The target is the competence protein ComFB from Cyanophyceae, or possibly one domain of it.

Target sequence: MSKKLLNLTLPIVLEEIENVLATYPKYPYQQAFSVSELRQDLVAYVLSRVPNKYAAVEETEPFVYQMGSSVYSSKQMLDIENCIHIGIQDILHVYHQTASRLARSLSTSHLAS

Starting minibinder sequence: MTEEQKRILKEHMAEYEKIAKIFKKGLAEYRQAGDKEGWAKLWDKYAAFQNAADRYALSVLRS

Backbone model:
Amino acid sequence: MSKKLLNLTLPIVLEEIENVLATYPKYPYQQAFSVSELRQDLVAYVLSRVPNKYAAVEETEPFVYQMGSSVYSSKQMLDIENCIHIGIQDILHVYHQTASRLARSLSTSHLAS
Amino acid sequence: MTEEQKRILKEHMAEYEKIAKIFKKGLAEYRQAGDKEGWAKLWDKYAAFQNAADRYALSVLRS
Repeated sequence: MSKKLLNLTLPIVLEEIENVLATYPKYPYQQAFSVSELRQDLVAYVLSRVPNKYAAVEETEPFVYQMGSSVYSSKQMLDIENCIHIGIQDILHVYHQTASRLARSLSTSHLAS
Repeated sequence: MTEEQKRILKEHMAEYEKIAKIFKKGLAEYRQAGDKEGWAKLWDKYAAFQNAADRYALSVLRS
């Protein structure tokens, strides 16, 4: 009989990020976080700031793997949501600063065409 | 696991997913409305549903 170790937090955070982003305007928020690098930055941001939970599950009982929604209380889930909001703002702020610098650089290097 | 157990658990999983979608839709509606109290109450009901569904599935596997 063998078990495998699952991180229960990762799929919850991935789904919650999608749910929270859906409440934002498509531009610039959803568009920005459709970029794989920025999405991964947001995932890492949240995972680094919330308690992570694990389970050892029997490989022969696949139905058990998804039924741990009691992993987080509603209060803890609302804290995770707040963390996602803050991460969105922090990451997007840096992204826009970088984009603005690039746009100014490209504009000054182009003469009339 | 018997063929009857497999059939029962597959049907259970299908029903679980249908009900889970209803909960997720309601959670999204409370979030869109900014209703944190409603969201939290529905989340607690969803968690209770999931725990009951888990207990049922385990009872089928171990019967």

All structures and binding changes described here were computed from modelled interfaces, not measured.

The first variant, W43Y, left computed binding about the same. Trp43, in the binder's second helix, had donated a hydrogen bond to the backbone of target Tyr72 and lain against Ser74 and Met77. Tyrosine kept these contacts, added a hydrogen bond to the backbone of Ser69 and touched Ser73. Either aromatic ring with a hydrogen-bond donor apparently served. The starting design remained the parent, the best design so far and the basis for the next edit.

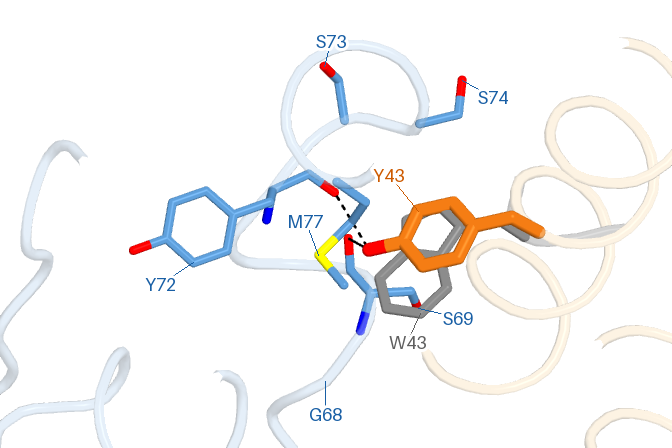
W43Y beside target Ser69, Tyr72, Ser74 and Met77, with the old side chain in gray, the new one in orange and target residues in blue. Dashes in these pictures mark polar contacts in a single prediction; some don't hold up in repeat predictions, and the text doesn't count them.

W43E, at the same position, was strongly disfavored by the calculation, which could no longer place the binder reliably. Glutamate has no ring to cover target Met77, and its carboxylate cannot donate a hydrogen bond to a backbone carbonyl. It probably failed at both jobs that tryptophan and tyrosine had done.

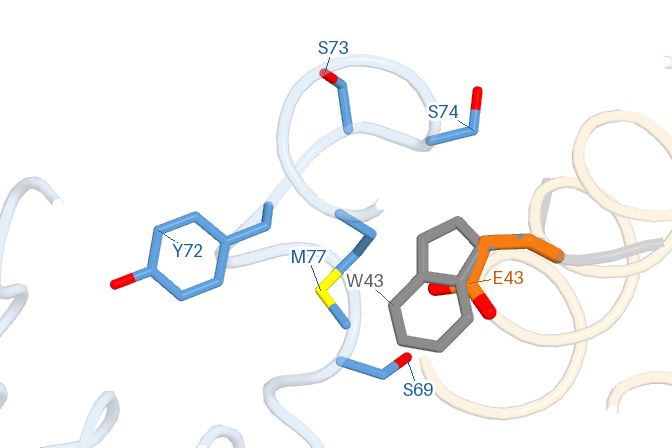
W43E laid onto the parent's pose, near target Tyr72, Ser74 and Met77.

With K36E, computed binding fell sharply, and no dependable model of the complex emerged. Lys36 in the second helix had only grazed target Leu78, so lost contacts did not explain the result. One possibility was that the new negative charge was repelled by acidic target residues such as Glu81.

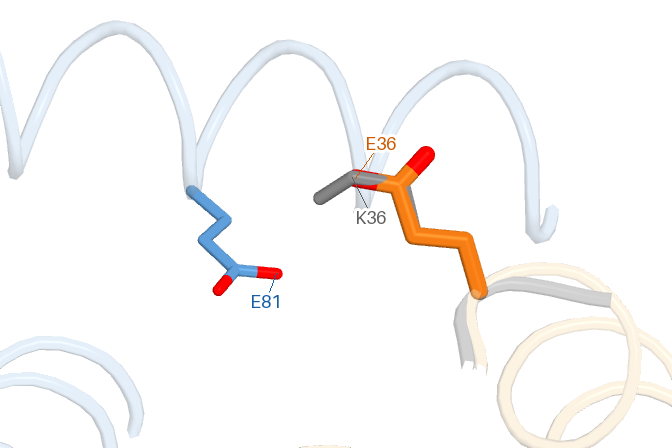
K36E superimposed on the parent's pose, with target Glu81.

N51D made no appreciable difference to predicted binding. Asn51 in the second helix had formed a hydrogen bond with target Ser70, and aspartate, similar in size and also able to accept from a hydroxyl, preserved it. Elsewhere, binder Asp54 gained contact with target Tyr65, while binder Arg31 lost contact with Val20. The edit was not kept.

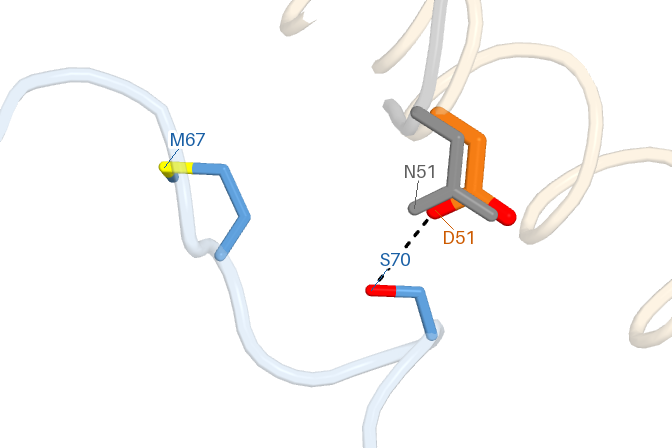
N51D with target Met67 and Ser70.

The converse exchange at another position, D44N, was predicted to bind far more weakly and left the binder's placement uncertain. Asp44 in the second helix had been hydrogen-bonded to target Ser74. Asparagine has nearly the same shape but is neutral and a weaker acceptor, which suggested that this site depended on the charged carboxylate.

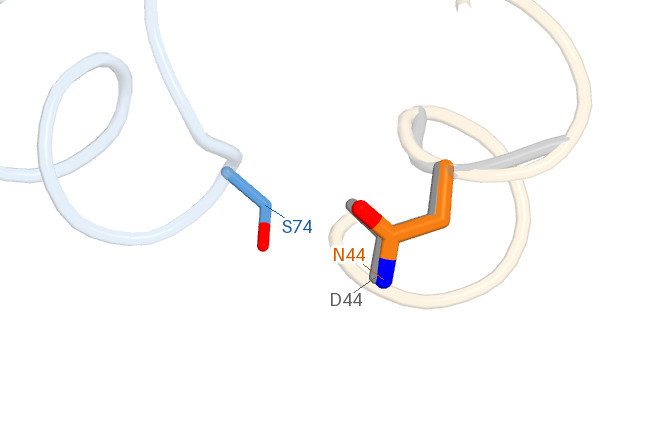
D44N overlaid on the parent's pose, next to target Ser74.

The calculation heavily disfavored R31A and found no convincing arrangement for the complex. From the first helix, Arg31 had formed salt bridges with target Glu16 and Glu81 while resting against Asn19, Val20 and Thr23. Alanine removed both the charge and the reach, probably depriving the binder of an anchor in this acidic patch.

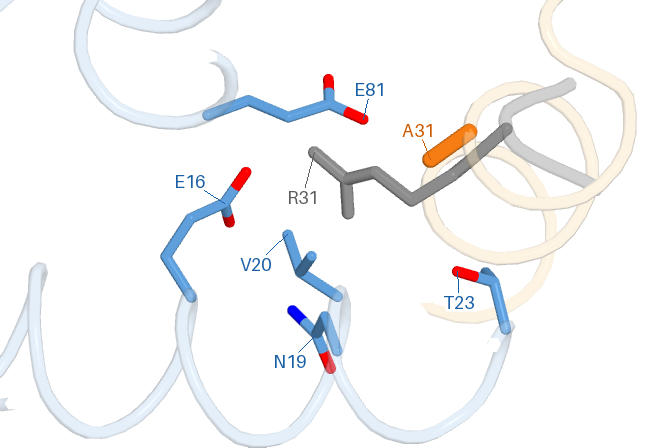
R31A laid onto the parent's pose, facing target Glu16, Asn19, Val20, Thr23 and Glu81.

Q50F also sent computed binding far down, with no reliable bound structure. Gln50 in the second helix had only brushed target Met67 and Ser69, so there was little contact to lose. A bulky, rigid ring may have been hard to accommodate against this stretch of the target.

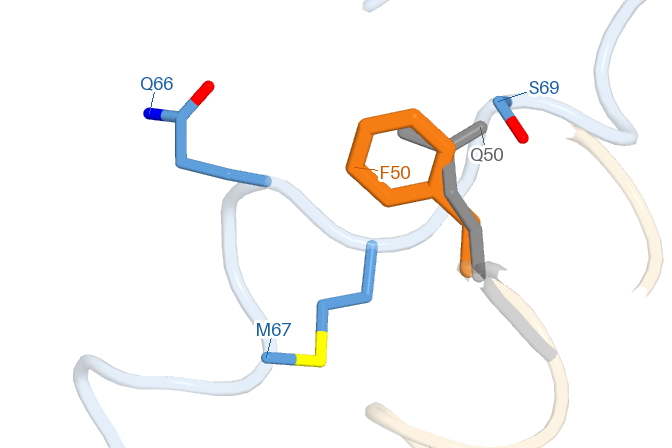
Q50F placed on the parent's pose, near target Gln66, Met67 and Ser69.

The K24Y variant was predicted to bind much more weakly, and its position on the target was unresolved. Lys24 in the first helix had made a salt bridge with target Glu15. Tyrosine could not supply the positive charge, and losing that pairing was the likeliest cause, although the ring's bulk may have contributed.

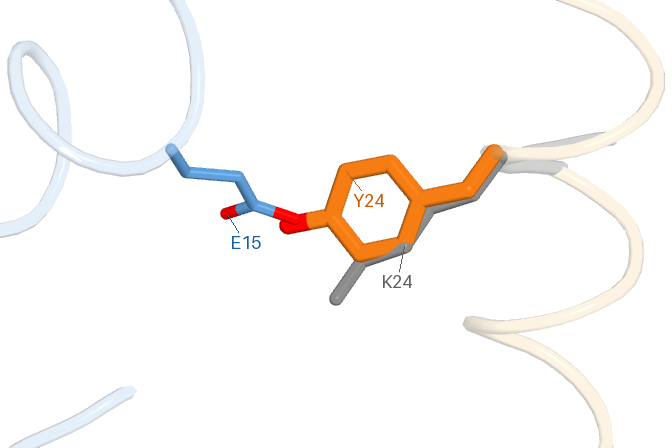
K24Y superimposed on the parent's pose, opposite target Glu15.

After L61F, computed binding was essentially unchanged. Leu61, near the end of the binder's second helix, had rested against target Glu61. Phenylalanine kept that contact and also reached Val64, while binder Arg31 lost its contact with target Val20. This edge of the interface seemed to accept a larger hydrophobic group without rewarding it, and the starting design stayed the parent.

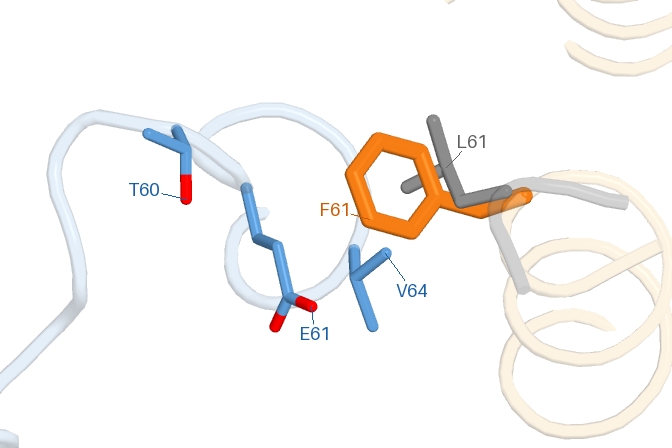
L61F with target Thr60, Glu61 and Val64.

M13K was favored by the calculation. Met13 in the first helix had lain against target Phe63, whereas lysine gave up that contact and only lightly touched Met67. Binder Gln50 and Asp54 both gained contact with target Gly68, and Arg31 lost Val20. The lysine's own contacts did not account for the improvement, which may have reflected a small shift in how the binder sat. This variant became the parent.

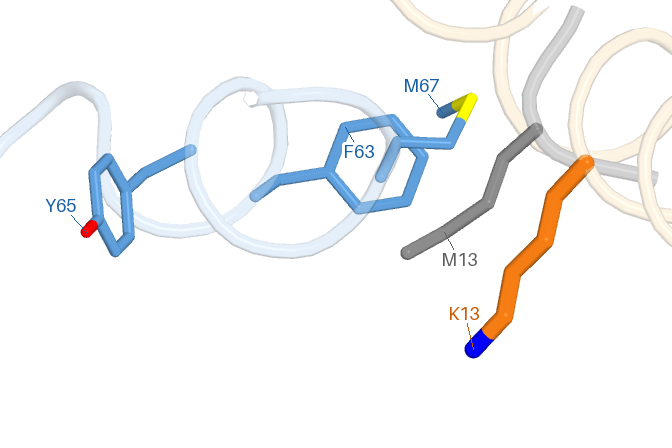
M13K near target Phe63, Tyr65 and Met67.

Shortening the new residue with K13A lowered computed binding greatly. Alanine made no lasting contact with the target, and binder Asp54 no longer touched target Gly68. Although the lysine had scarcely met Met67, a long side chain here seemed to matter, perhaps by helping to position the binder against that part of the target.

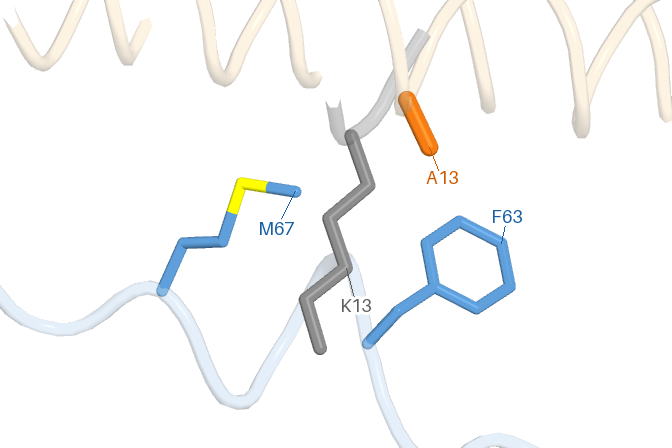
K13A with target Phe63 and Met67.

D44A was strongly disfavored, and the model could not settle on a binding position. Alanine had no means of keeping the hydrogen bond from binder Asp44 to target Ser74. Together with the asparagine result, this suggested a need for the carboxylate, since neither a neutral mimic nor a small side chain had replaced it.

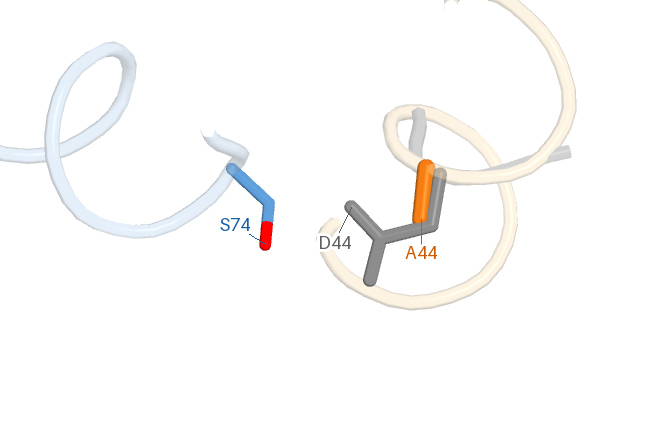
D44A overlaid on the parent's pose, beside target Ser74.

The double variant E17R/Q50M was predicted to bind far more weakly and yielded no trustworthy complex. Glu17 in the first helix had made no persistent contact with the target, while Gln50 had touched target Gly68. One edit reversed a charge and the other replaced an amide with a hydrophobic side chain. Because they came together, the loss could not be assigned to either.

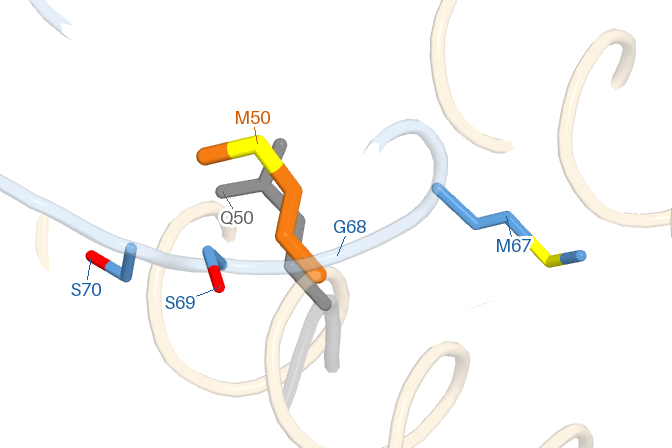
The Q50M edit of E17R/Q50M laid onto the parent's pose, along target Met67, Gly68, Ser69 and Ser70.

Computed binding went up with D54Q. Asp54 in the second helix had touched target Gly68, but glutamine lay against Val64 instead, and binder Ala57 also came into contact with that valine. A longer, uncharged side chain plausibly suited this hydrophobic neighbor better than a short carboxylate, which is costly to shield from water. The edit joined M13K in the new parent.

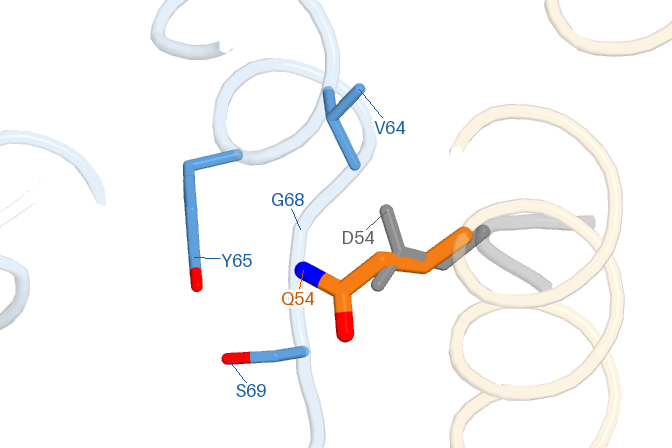
D54Q with target Val64, Tyr65, Gly68 and Ser69.

K13Y was predicted to bind about as tightly as that parent. Lysine had skimmed target Gln66 and Met67, and the tyrosine ring made fuller contact with Met67. However, binder Ala57 lost contact with target Val64, and the salt bridge between binder Arg62 and target Glu61 disappeared. The local gain may have been offset by those losses, and lysine was retained.

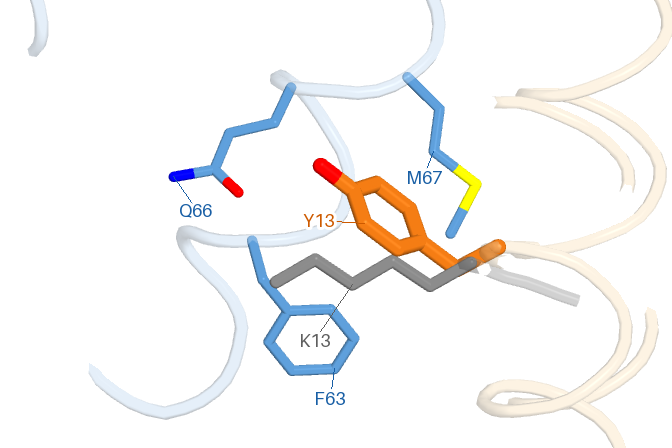
K13Y beside target Phe63, Gln66 and Met67.

R31Y produced a large drop in computed binding. Tyrosine still lay against target Thr23, and it both touched and hydrogen-bonded to Glu81, but the arginine's salt bridges to Glu16 and Glu81 were gone. Filling the space and offering a neutral hydrogen bond apparently could not substitute for a positive charge between these glutamates.

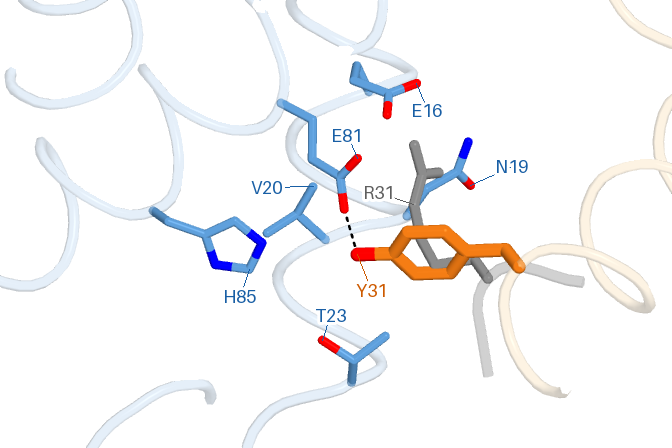
R31Y among target Glu16, Asn19, Val20, Thr23, Glu81 and His85.

The pair E11K/Q50M was predicted to bind more tightly. Position 11 in the first helix had no lasting target contact as either glutamate or lysine. At position 50, glutamine had touched target Gly68, whereas methionine extended along Gly68, Ser69 and Ser70, and binder Lys13 now settled against Met67. A flexible side chain may have followed this loop better than phenylalanine could, but the charge change might also have helped, so neither edit could take the credit alone. The result did show that Met50 was acceptable in this setting, casting some suspicion on E17R in the earlier pair. Both edits were carried forward.

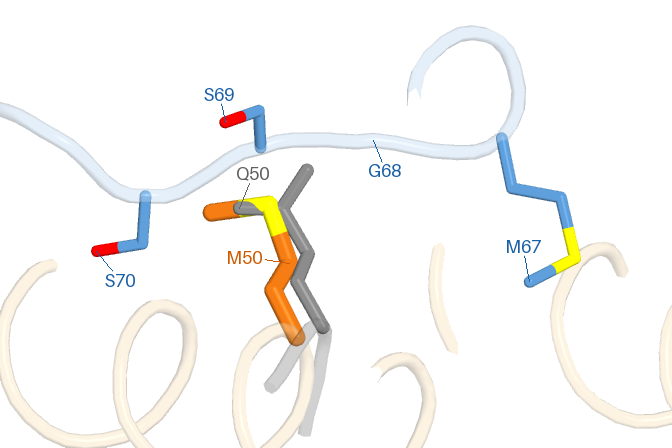
The Q50M edit of E11K/Q50M, with target Met67, Gly68, Ser69 and Ser70.

R31E was heavily disfavored by the calculation, with no credible placement of the binder. It put a negative charge where arginine had bridged target Glu16 and Glu81 and touched Thr23, presumably turning attraction into repulsion. Alanine, tyrosine and glutamate differed widely, yet all lacked the positive charge and all fared much worse in the predictions.

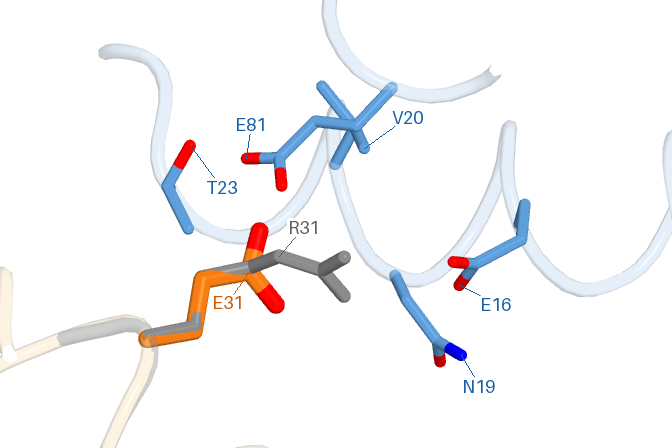
R31E superimposed on the parent's pose, facing target Glu16, Thr23 and Glu81.

K13M, which restored the starting residue, left computed binding roughly level. Methionine lay against target Met67, as lysine had in the parent. The earlier advantage of lysine therefore seemed to depend on the surrounding sequence, and in this setting side-chain length appeared to count for more than charge. The parent was kept.

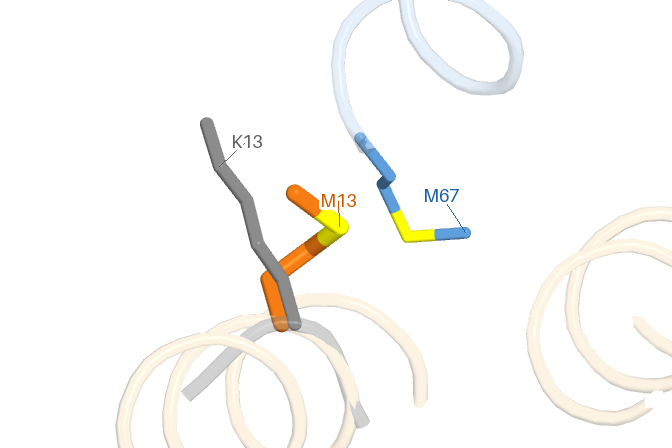
K13M next to target Met67.

The best design overall carried E11K/M13K/Q50M/D54Q. It was predicted to bind far more tightly than the starting design, and its interface was modelled with confidence.

Final sequence: MTEEQKRILKKHKAEYEKIAKIFKKGLAEYRQAGDKEGWAKLWDKYAAFMNAAQRYALSVLRS

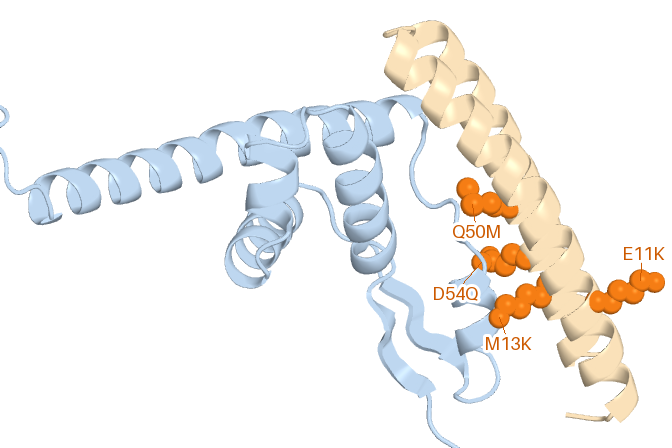
The final complex, with the target in pale blue, the binder in pale orange and the side chains that differ from the start as orange spheres.

Taken together, the predictions favored a binder that met the target's acidic patch with positive charge, through Arg31 between target Glu16 and Glu81 and Lys24 opposite Glu15. On the second helix, they favored an aromatic hydrogen-bond donor at position 43, either tryptophan or tyrosine, against target Tyr72, Ser74 and Met77, and aspartate at position 44 for Ser74. Binder position 51 accepted asparagine or aspartate.

Along the target stretch from Glu61 to Ser70, the calculation preferred side chains with reach: lysine, methionine or tyrosine at binder position 13 for Met67, glutamine at 54 for Val64, and methionine at 50 for the Gly68 to Ser70 loop, the last only in company with E11K. Binder position 61 tolerated leucine or phenylalanine. In the final model, binder Tyr16 against target Met67, Trp39 against Met77 and Leu78, Leu58 against Val64 and Arg62 paired with Glu61 also supported the interface, although none was edited.

The predictions argued against removing the charge at binder positions 24, 31 or 44, placing glutamate at 36 or 43, shortening position 13 to alanine, putting phenylalanine at 50, or combining E17R with Q50M.